The target is UPF0311 protein E5331_02420 from Bacteroidales.

Target sequence: MLLLACIAARASEIDDTPKMQFIMELSVNIGSPLQVGDTGKGNRTIIPITGGTFSGPQIKGTVIPGGADYQLYDNTHKRNNLEAIYCIQTDDGEYILVRNIGIATDRYFFTSPVFEASSDGQYSWLNEGIYICRPSGFSDNTIRLKVWEVK

Starting design, a 92-residue minibinder: GEISLADAREARAALARIRARTKNPLVLLALGFAEYGVGELIEADGEEERRRAAREAREAVRELVKKYEEHGDPDPEIRADIERLQRLILEQ

Predicted complex (target, then binder):
């Protein structure tokens, strides 16, 4: 009984907060936004992605033009719903699909990218994690993003 | 200078007024980063976090001002709020 109580007390003191491991930073170039306007679901804006780069300890390369960030702004709740879909290419030539979905408000600005990498390639570990992304800046028509894996 | 909590809260209010009035999508994009940056500054806990949040808020407001100047809106209320942001965030 005392030993079990001591073990339970130590278990209750164990910090099980998830940890973050840095994966990459992206610099995503954008084109002129395409303003659709209010669609009845919110204010739709489509932001073309025209290129860019990314770099991290285990992966680096370029952002492939042709994707977009599909933003839907909810005026009632002052909340921007974000969905970017695009391709990146590693320096050694592998293609990876990115679908990055998230929320932006004046109190919260995070997204969670999902990656699809070739099962036979060097980056299949991207298929097996949960990722969080923090947009860290916007200047010169470039959005900077940092990505961590939840551990 | 440091940006006071009162000034950061006034900046948040100015950003909300600009959002209610502007339709320019590049200004709206820059506005989102400024809104979040000022929000982080208001919520910052500790000197290191506050300095980091202040740098990010200034960068975001600077880009917002740049986008406003490049794409302009004759609305005098938007201009007044942009000038207020410059004083509250960039000139401190």
């Amino acid at each position: 009984m005392l030993l079990l109580a001591c073990i339970a007390a130590r278990a209750s003191e164990i910090d099980d907060t998830p940890k973050m491991q840095f994966i990459m930073e992206l610099s995503v170039n954008i084109g002129s936004p395409l303003q659709v306007g209010d669609t009845g679901k919110g204010n739709r804006t489509i932001i073309p992605i025209t290129g860019g780069t990314f770099s991290g300890p285990q992966i680096k390369g370029t952002v492939i033009p042709g994707g977009a960030d599909y933003q839907l702004y909810d005026n009632t709740h002052k909340r921007n719903n974000l969905e970017a879909i695009y391709c990146i290419q590693t320096d050694d030539g592998e293609y990876i699909l990115v679908r990055n979905i998230g929320i932006a408000t004046d109190r919260y600005f995070f997204t969670s990218p999902v990656f699809e990498a070739s099962s036979d390639g060097q980056y299949s570990w991207l298929n097996e994690g949960i990722y969080i992304c923090r947009p860290s800046g916007f200047s010169d028509n470039t959005i900077r993003l940092k990505v961590w894996e939840v551990k | 200078g440091e940006i006071s909590l009162a000034d950061a809260r006034e900046a948040r209010a100015a950003l909300a007024r600009i959002r209610a009035r502007t339709k320019n999508p590049l200004v709206l994009l820059a506005l989102g980063f400024a809104e979040y940056g000022v929000g982080e500054l208001i919520e910052a806990d500790g000197e290191e976090e506050r300095r980091r949040a202040a740098r990010e808020a200034r960068e975001a407001v600077r880009e917002l001002v740049k986008k406003y100047e490049e794409h302009g809106d004759p609305d005098p209320e938007i201009r007044a709020d942009i000038e207020r942001l410059q004083r509250l965030i960039l000139e401190q």

All structures and binding effects described here come from computation, and none has been measured.

The binder's K67, in helix 3, rests against target F138 and hydrogen bonds to target N141. Is a variant with K to R at position 67 expected to keep, gain or lose binding?

It is likely to lose a great deal, so the starting sequence remains the working design. Arginine keeps both interactions, and the contacts therefore do not explain the loss. Its broad guanidinium tip may be harder to accommodate here.

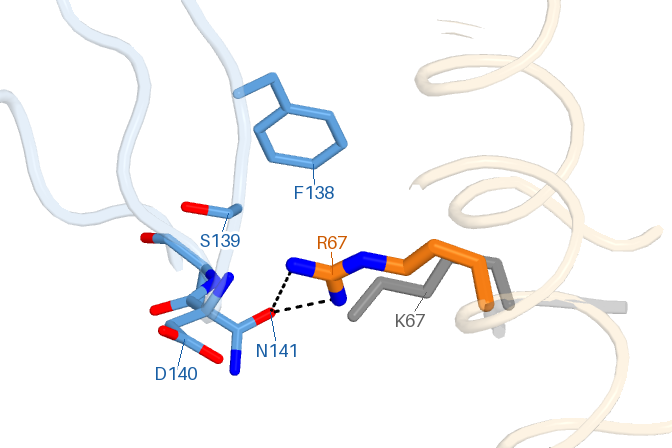
K to R at binder position 67 beside target F138, S139, D140 and N141, with the old side chain gray, the new one orange and target residues blue. Dashes in these pictures mark polar contacts in a single prediction; only those that persist from model to model count as bonds in the text.

In binder helix 2, A30 lies against target F138. What is the best estimate for A to E at position 30: does it strengthen, weaken or preserve binding?

It weakens binding greatly, by this estimate, and is dropped. The variant cannot be placed reliably on the target. Probably a long, charged side chain does not fit where a methyl group met an aromatic ring.

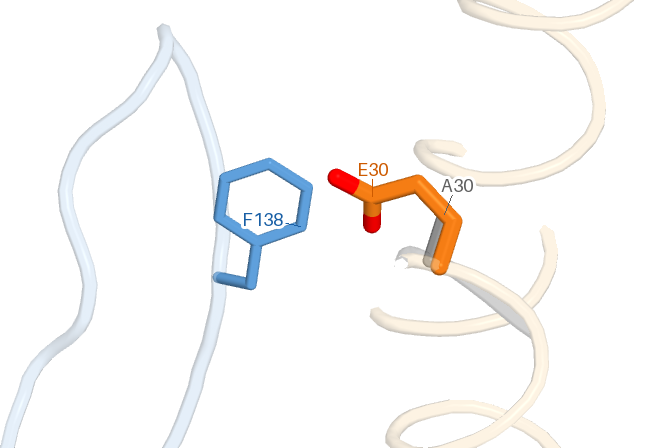
A to E at binder position 30 with target F138, the variant laid onto the earlier design's pose.

R19, in binder helix 1, leans on target Y73. Would you expect R to L at position 19 to destabilise the complex?

Yes, the complex is likely much less stable, and arginine stays. Leucine only grazes Y73, while binder L29 loses target I47 and binder P25 gains target Q35. Arginine's reach and flat, charged tip, well suited to an aromatic ring, may be what is missed.

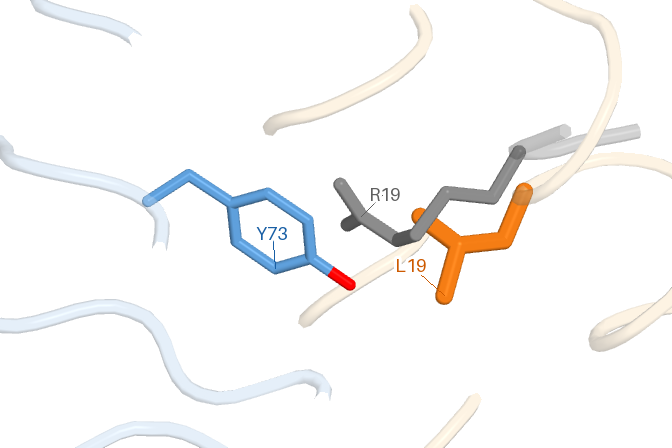
R to L at binder position 19, with target Y73.

The binder's E40, in helix 2, forms a salt bridge with target R134. Would a variant with E to R at position 40 be preferred over the working design?

Yes, it is predicted to bind better and becomes the working design. R40 gives up the bridge and only brushes target D106. Elsewhere, binder K23 gains a backbone hydrogen bond with target Q35, and binder E59 loses its salt bridge to target R144. These changes offer no clear explanation, though they suggest that the E40 bridge was dispensable.

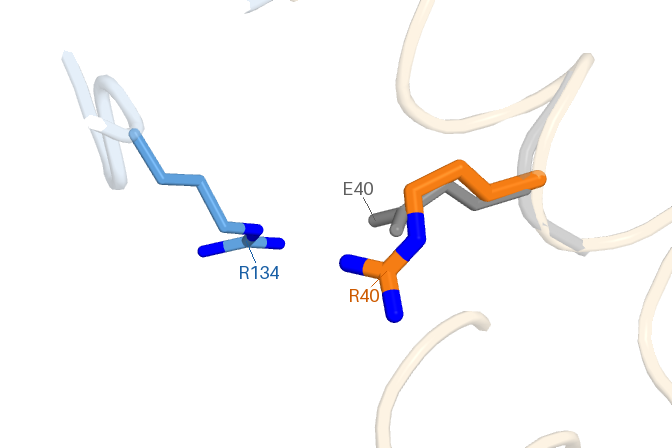
E to R at binder position 40, with target R134.

Y36, in binder helix 2, lies across target R107, Y108 and F109. Does Y to W at position 36 disrupt association with the target?

Yes, association is predicted to suffer, so tyrosine is retained. Tryptophan keeps those neighbours and adds target F110, and the bridge from binder E59 to target R144 returns. The larger ring may sit less comfortably despite touching more of the target.

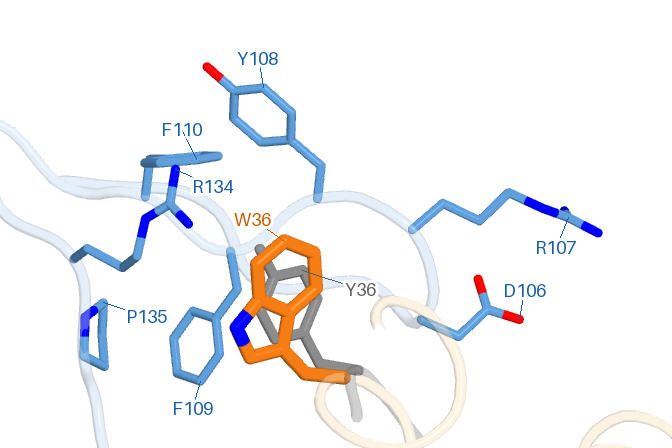
Y to W at binder position 36, with target D106 through F110, R134 and P135.

The binder's E77, in helix 4, has no lasting contact with the target. Does E to Q at position 77 compromise binding relative to the working design?

No, predicted binding is about equal, and the substitution is not carried forward. Glutamine also stays clear of the target, which is probably why removing this charge matters little.

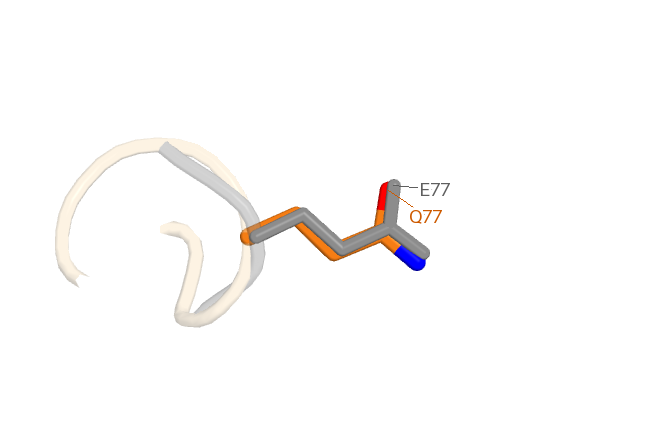
E to Q at binder position 77, with no target residue near enough to draw.

The working design still has R19 of helix 1 against target Y73. Is R to K at position 19 expected to keep, gain or lose binding?

It is likely to lose binding and is set aside. Lysine scarcely reaches Y73, although binder E59 regains its bridge to target R144. Positive charge alone seems insufficient, which points to the way arginine's flat guanidinium group can lie against a ring.

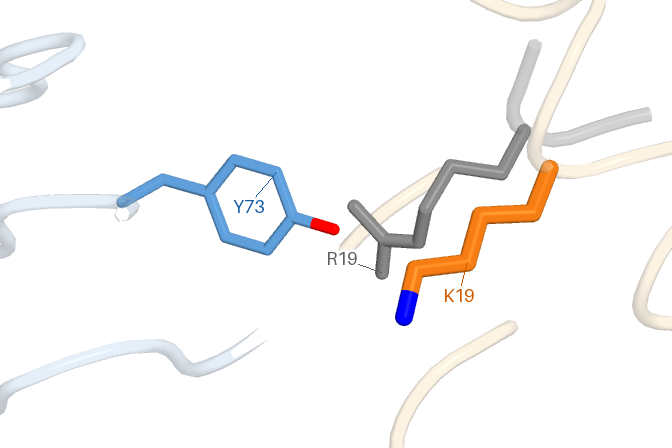
R to K at binder position 19, with target Y73.

A80, in binder helix 4, makes no consistent contact with the target. Would A to R at position 80 strengthen, weaken or preserve binding?

It roughly preserves binding, by this estimate, and the working design is unchanged. Even the long arginine finds no steady partner, suggesting that this position lies outside the interface.

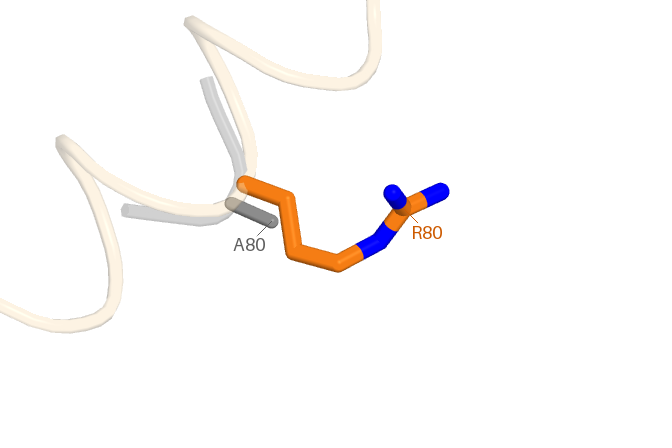
A to R at binder position 80, with no target residue near enough to draw.

The binder's P25, early in helix 2, sits against target P33. Would you expect P to H at position 25 to destabilise the complex?

Yes, the complex is likely destabilised by a large margin, so proline stays. Histidine touches target P33, Q35 and T45 and hydrogen bonds to Q35. However, binder R19 leaves target Y73, and binder K23 loses its backbone bond with Q35. The bulkier residue may win its contacts by displacing others, and proline's rigidity may also help shape the start of the helix.

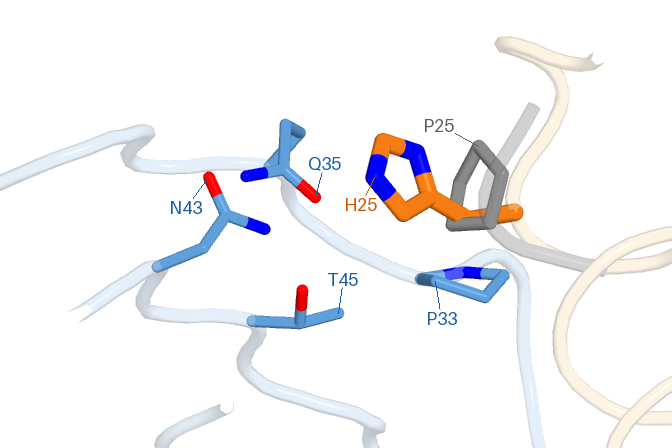
P to H at binder position 25, with target P33, Q35, N43 and T45.

In binder helix 2, E35 touches target D106, another acidic residue. Would a variant with E to K at position 35 be preferred for engaging the target?

No, the working design is predicted to bind better and is kept. Lysine forms a salt bridge with D106, and binder E43 forms one with target R107, but binder K23 loses its backbone bond with target Q35. The contacts do not clearly account for the decline. Exposed salt bridges often contribute little, because water competes for both partners.

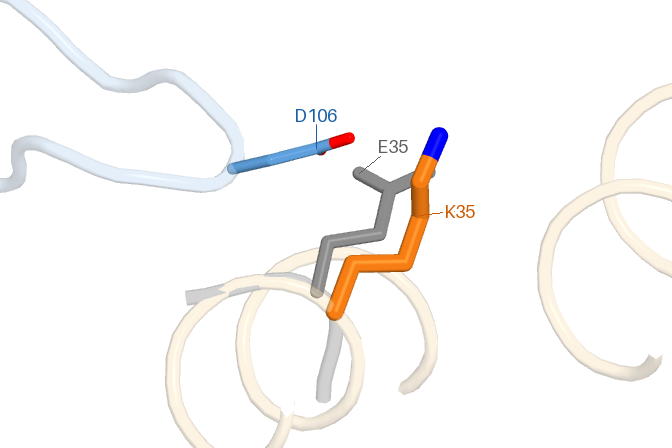
E to K at binder position 35, with target D106.

The ring of binder Y36 covers target R107, Y108 and F109 from helix 2. Does Y to E at position 36 disrupt association?

Yes, the predicted disruption is severe, and the variant is discarded. Glutamate leaves that patch for a salt bridge with target R134. Other contacts shift too: binder R19 moves from target Y73 to D106, binder L29 trades target I47 for F109, binder P25 gains target T45, and binder K23 loses its bond with target Q35. Taken with the tryptophan result, this suggests that a tyrosine-sized ring helps seat the helix.

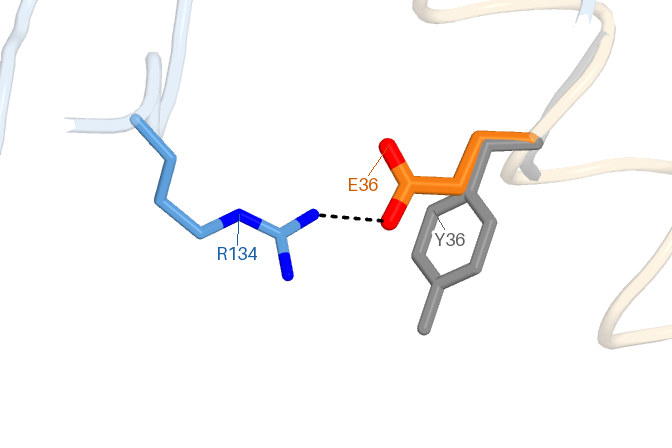
Y to E at binder position 36 with target R134, the old binder laid onto the new pose.

K67, in binder helix 3, offers its chain to target F138 and a hydrogen bond to target N141. Does K to L at position 67 compromise binding?

No, it is predicted to roughly match the working design, which keeps lysine. Leucine still meets F138 but cannot bond to N141, and the backbone bond between binder K23 and target Q35 also disappears. Neither bond seems essential. An aliphatic surface against F138 may suffice, provided it does not end in arginine's broad tip.

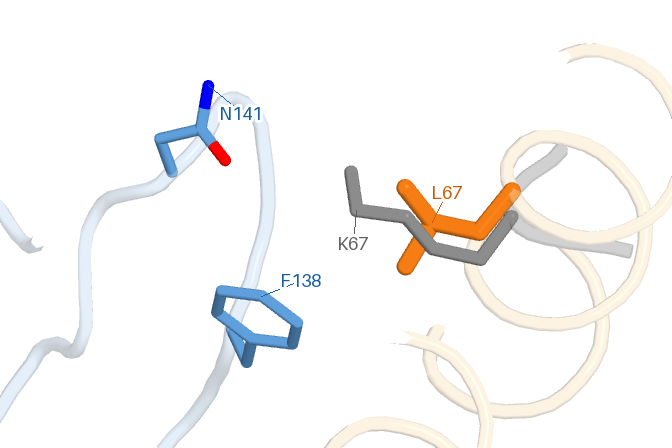
K to L at binder position 67, with target F138 and N141.

Binder R19 extends from helix 1 to the ring of target Y73. Is R to W at position 19 expected to keep, gain or lose binding?

It is likely to lose heavily and is not adopted. Tryptophan does contact Y73, and binder Y36 gains target R134, so simply touching Y73 is not enough. Since leucine and lysine also fall short, the position may need arginine's combination of length, charge and a flat tip.

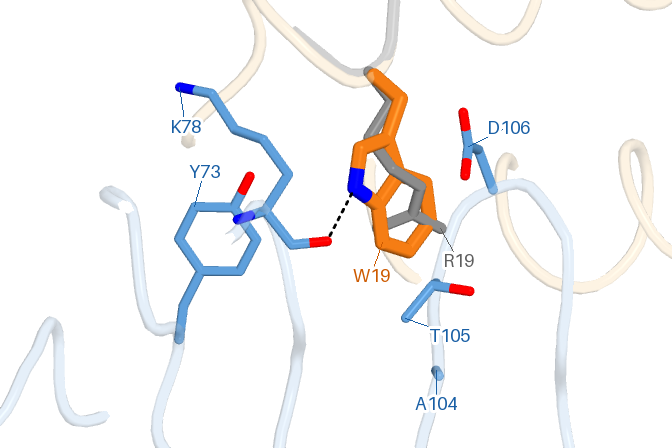
R to W at binder position 19 with target Y73, K78, A104, T105 and D106, the old binder laid onto the new pose.

The binder's F33, in helix 2, nestles among target F109, P135, G137 and F138. Would F to N at position 33 strengthen, weaken or preserve binding?

It weakens binding sharply, by this estimate, so phenylalanine remains. No dependable binding arrangement emerges for the variant. A small polar amide probably cannot fill this nonpolar site or repay the cost of leaving water.

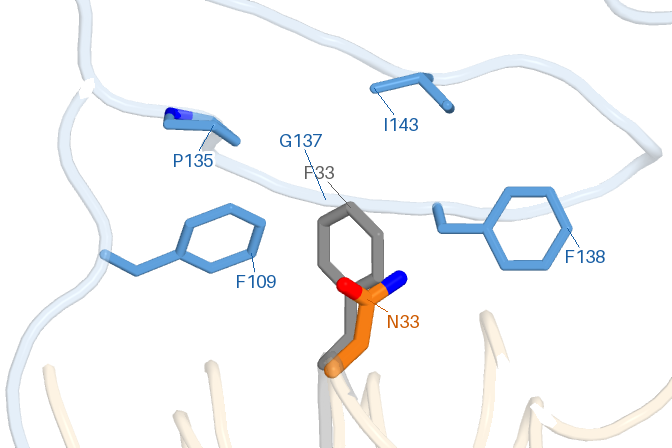
F to N at binder position 33 with target F109, P135, G137, F138 and I143, the variant laid onto the earlier design's pose.

With binder F33 occupying that same site between target F109 and F138, would you expect F to G at position 33 to destabilise the complex?

Yes, the complex is likely far less stable, and this variant is dropped too. Its placement on the target is again uncertain. Glycine leaves the site empty and may loosen the helix. The two substitutions together suggest that the large hydrophobic ring is an anchor.

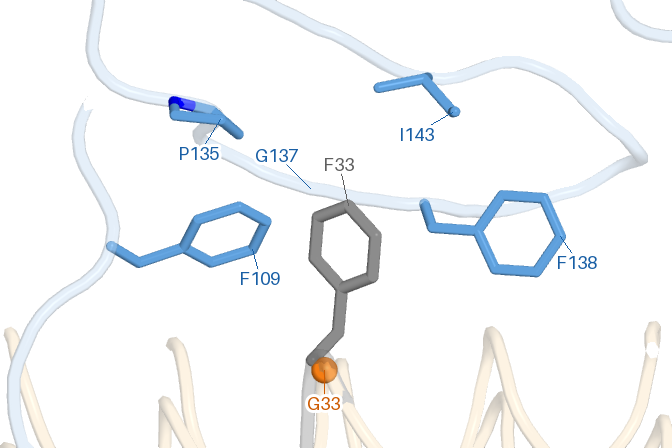
F to G at binder position 33 with target F109, P135, G137, F138 and I143, the variant laid onto the earlier design's pose.

K23, in a binder loop, makes a backbone hydrogen bond with target Q35. Would a variant with K to R at position 23 be preferred over the working design?

No, neither is predicted to bind appreciably better, and lysine stays. The bond persists with arginine, as might be expected when a contact runs through the backbone and the two side chains are similar.

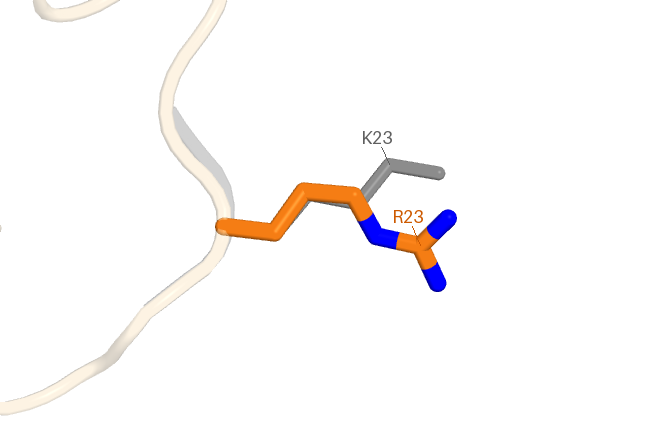
K to R at binder position 23, with no target residue near enough to draw.

L26, in binder helix 2, rests on target P33. Does L to H at position 26 disrupt association?

No, predicted association is essentially unaffected, and the working design stands. Histidine touches target S32 as well as P33. Binder F33 exchanges target G137 for I143, binder A30 and K67 slip off target F138, and binder E59 bridges to target R144. These gains and losses may roughly cancel.

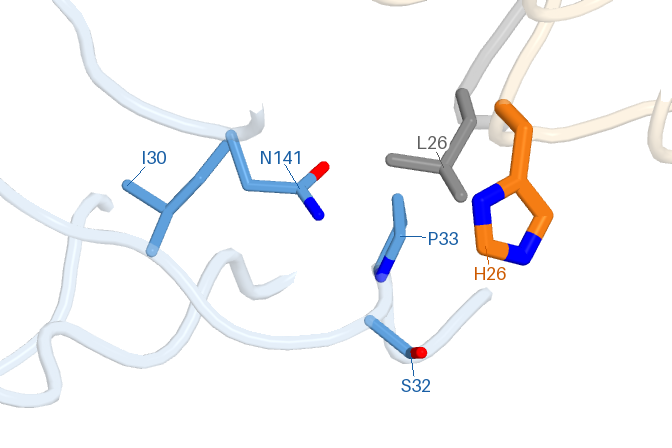
L to H at binder position 26, with target I30, S32, P33 and N141.

The binder's G32, in helix 2, has no stable contact with the target. Does G to M at position 32 compromise binding relative to the working design?

No, it is a predicted improvement and is carried forward. Methionine settles against target N80, A104 and F109. Its flexible, nonpolar chain probably fills space that glycine left open, extending the hydrophobic contact around F109. It also favors a helix more than glycine does.

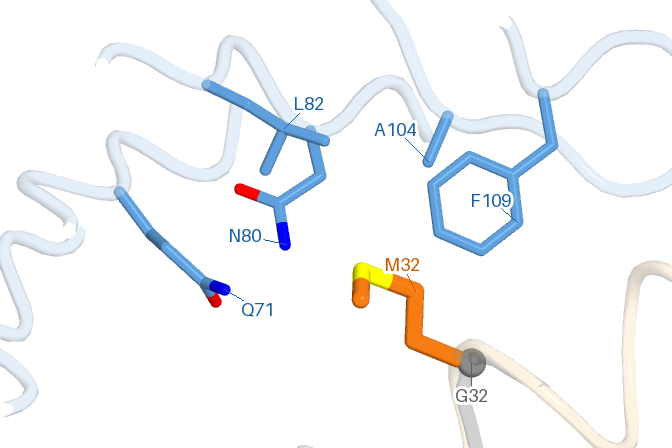
G to M at binder position 32, with target Q71, N80, L82, A104 and F109.

The best design overall combines E to R at position 40 with G to M at position 32. It is predicted to bind far better than the start, and its interface is modelled with confidence.

Final sequence: GEISLADAREARAALARIRARTKNPLVLLALMFAEYGVGRLIEADGEEERRRAAREAREAVRELVKKYEEHGDPDPEIRADIERLQRLILEQ

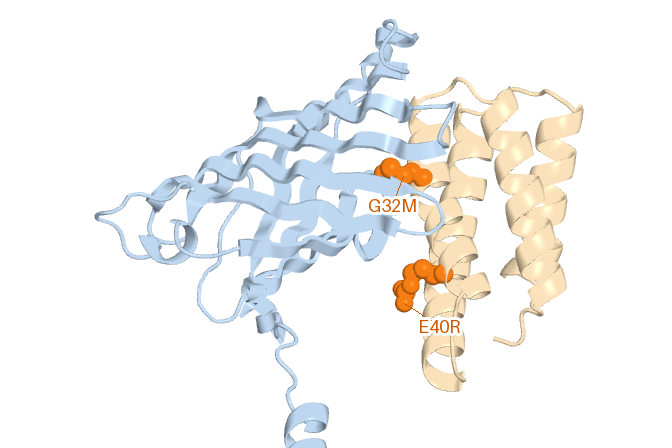
The whole final complex, with the target pale blue, the binder pale orange and the side chains that differ from the start as orange spheres.

What, then, does this target want from a binder?

The predictions favor a closely fitted, largely nonpolar face on binder helix 2, laid over the target strands bearing F109 and F138. On the binder, that means phenylalanine at 33 as the anchor, a small alanine at 30, methionine at 32 and tyrosine at 36. Binder L29 joins this face against target I47 and F138, though it is never varied. Toward the edges, the favored binder residues are arginine at 19 against target Y73 and proline at 25 against target P33. Position 67 accepts lysine or leucine, and positions 23, 26, 77 and 80 tolerate the substitutions tried.

Charge pairing is a less reliable guide. The final model has salt bridges from binder E56, E59 and K66 to target R134, R144 and D140, respectively, yet arginine is favored over glutamate at binder position 40 even though it ends up near the like-charged R134.

The predictions argue against charge or bulk at binder position 30, shrinking the ring at 33, enlarging or removing the ring at 36, replacing R19, and placing histidine at 25, lysine at 35 or arginine at 67. Added contacts often accompany weaker predicted binding here, so the more promising course is to fill unused space while preserving the existing fit.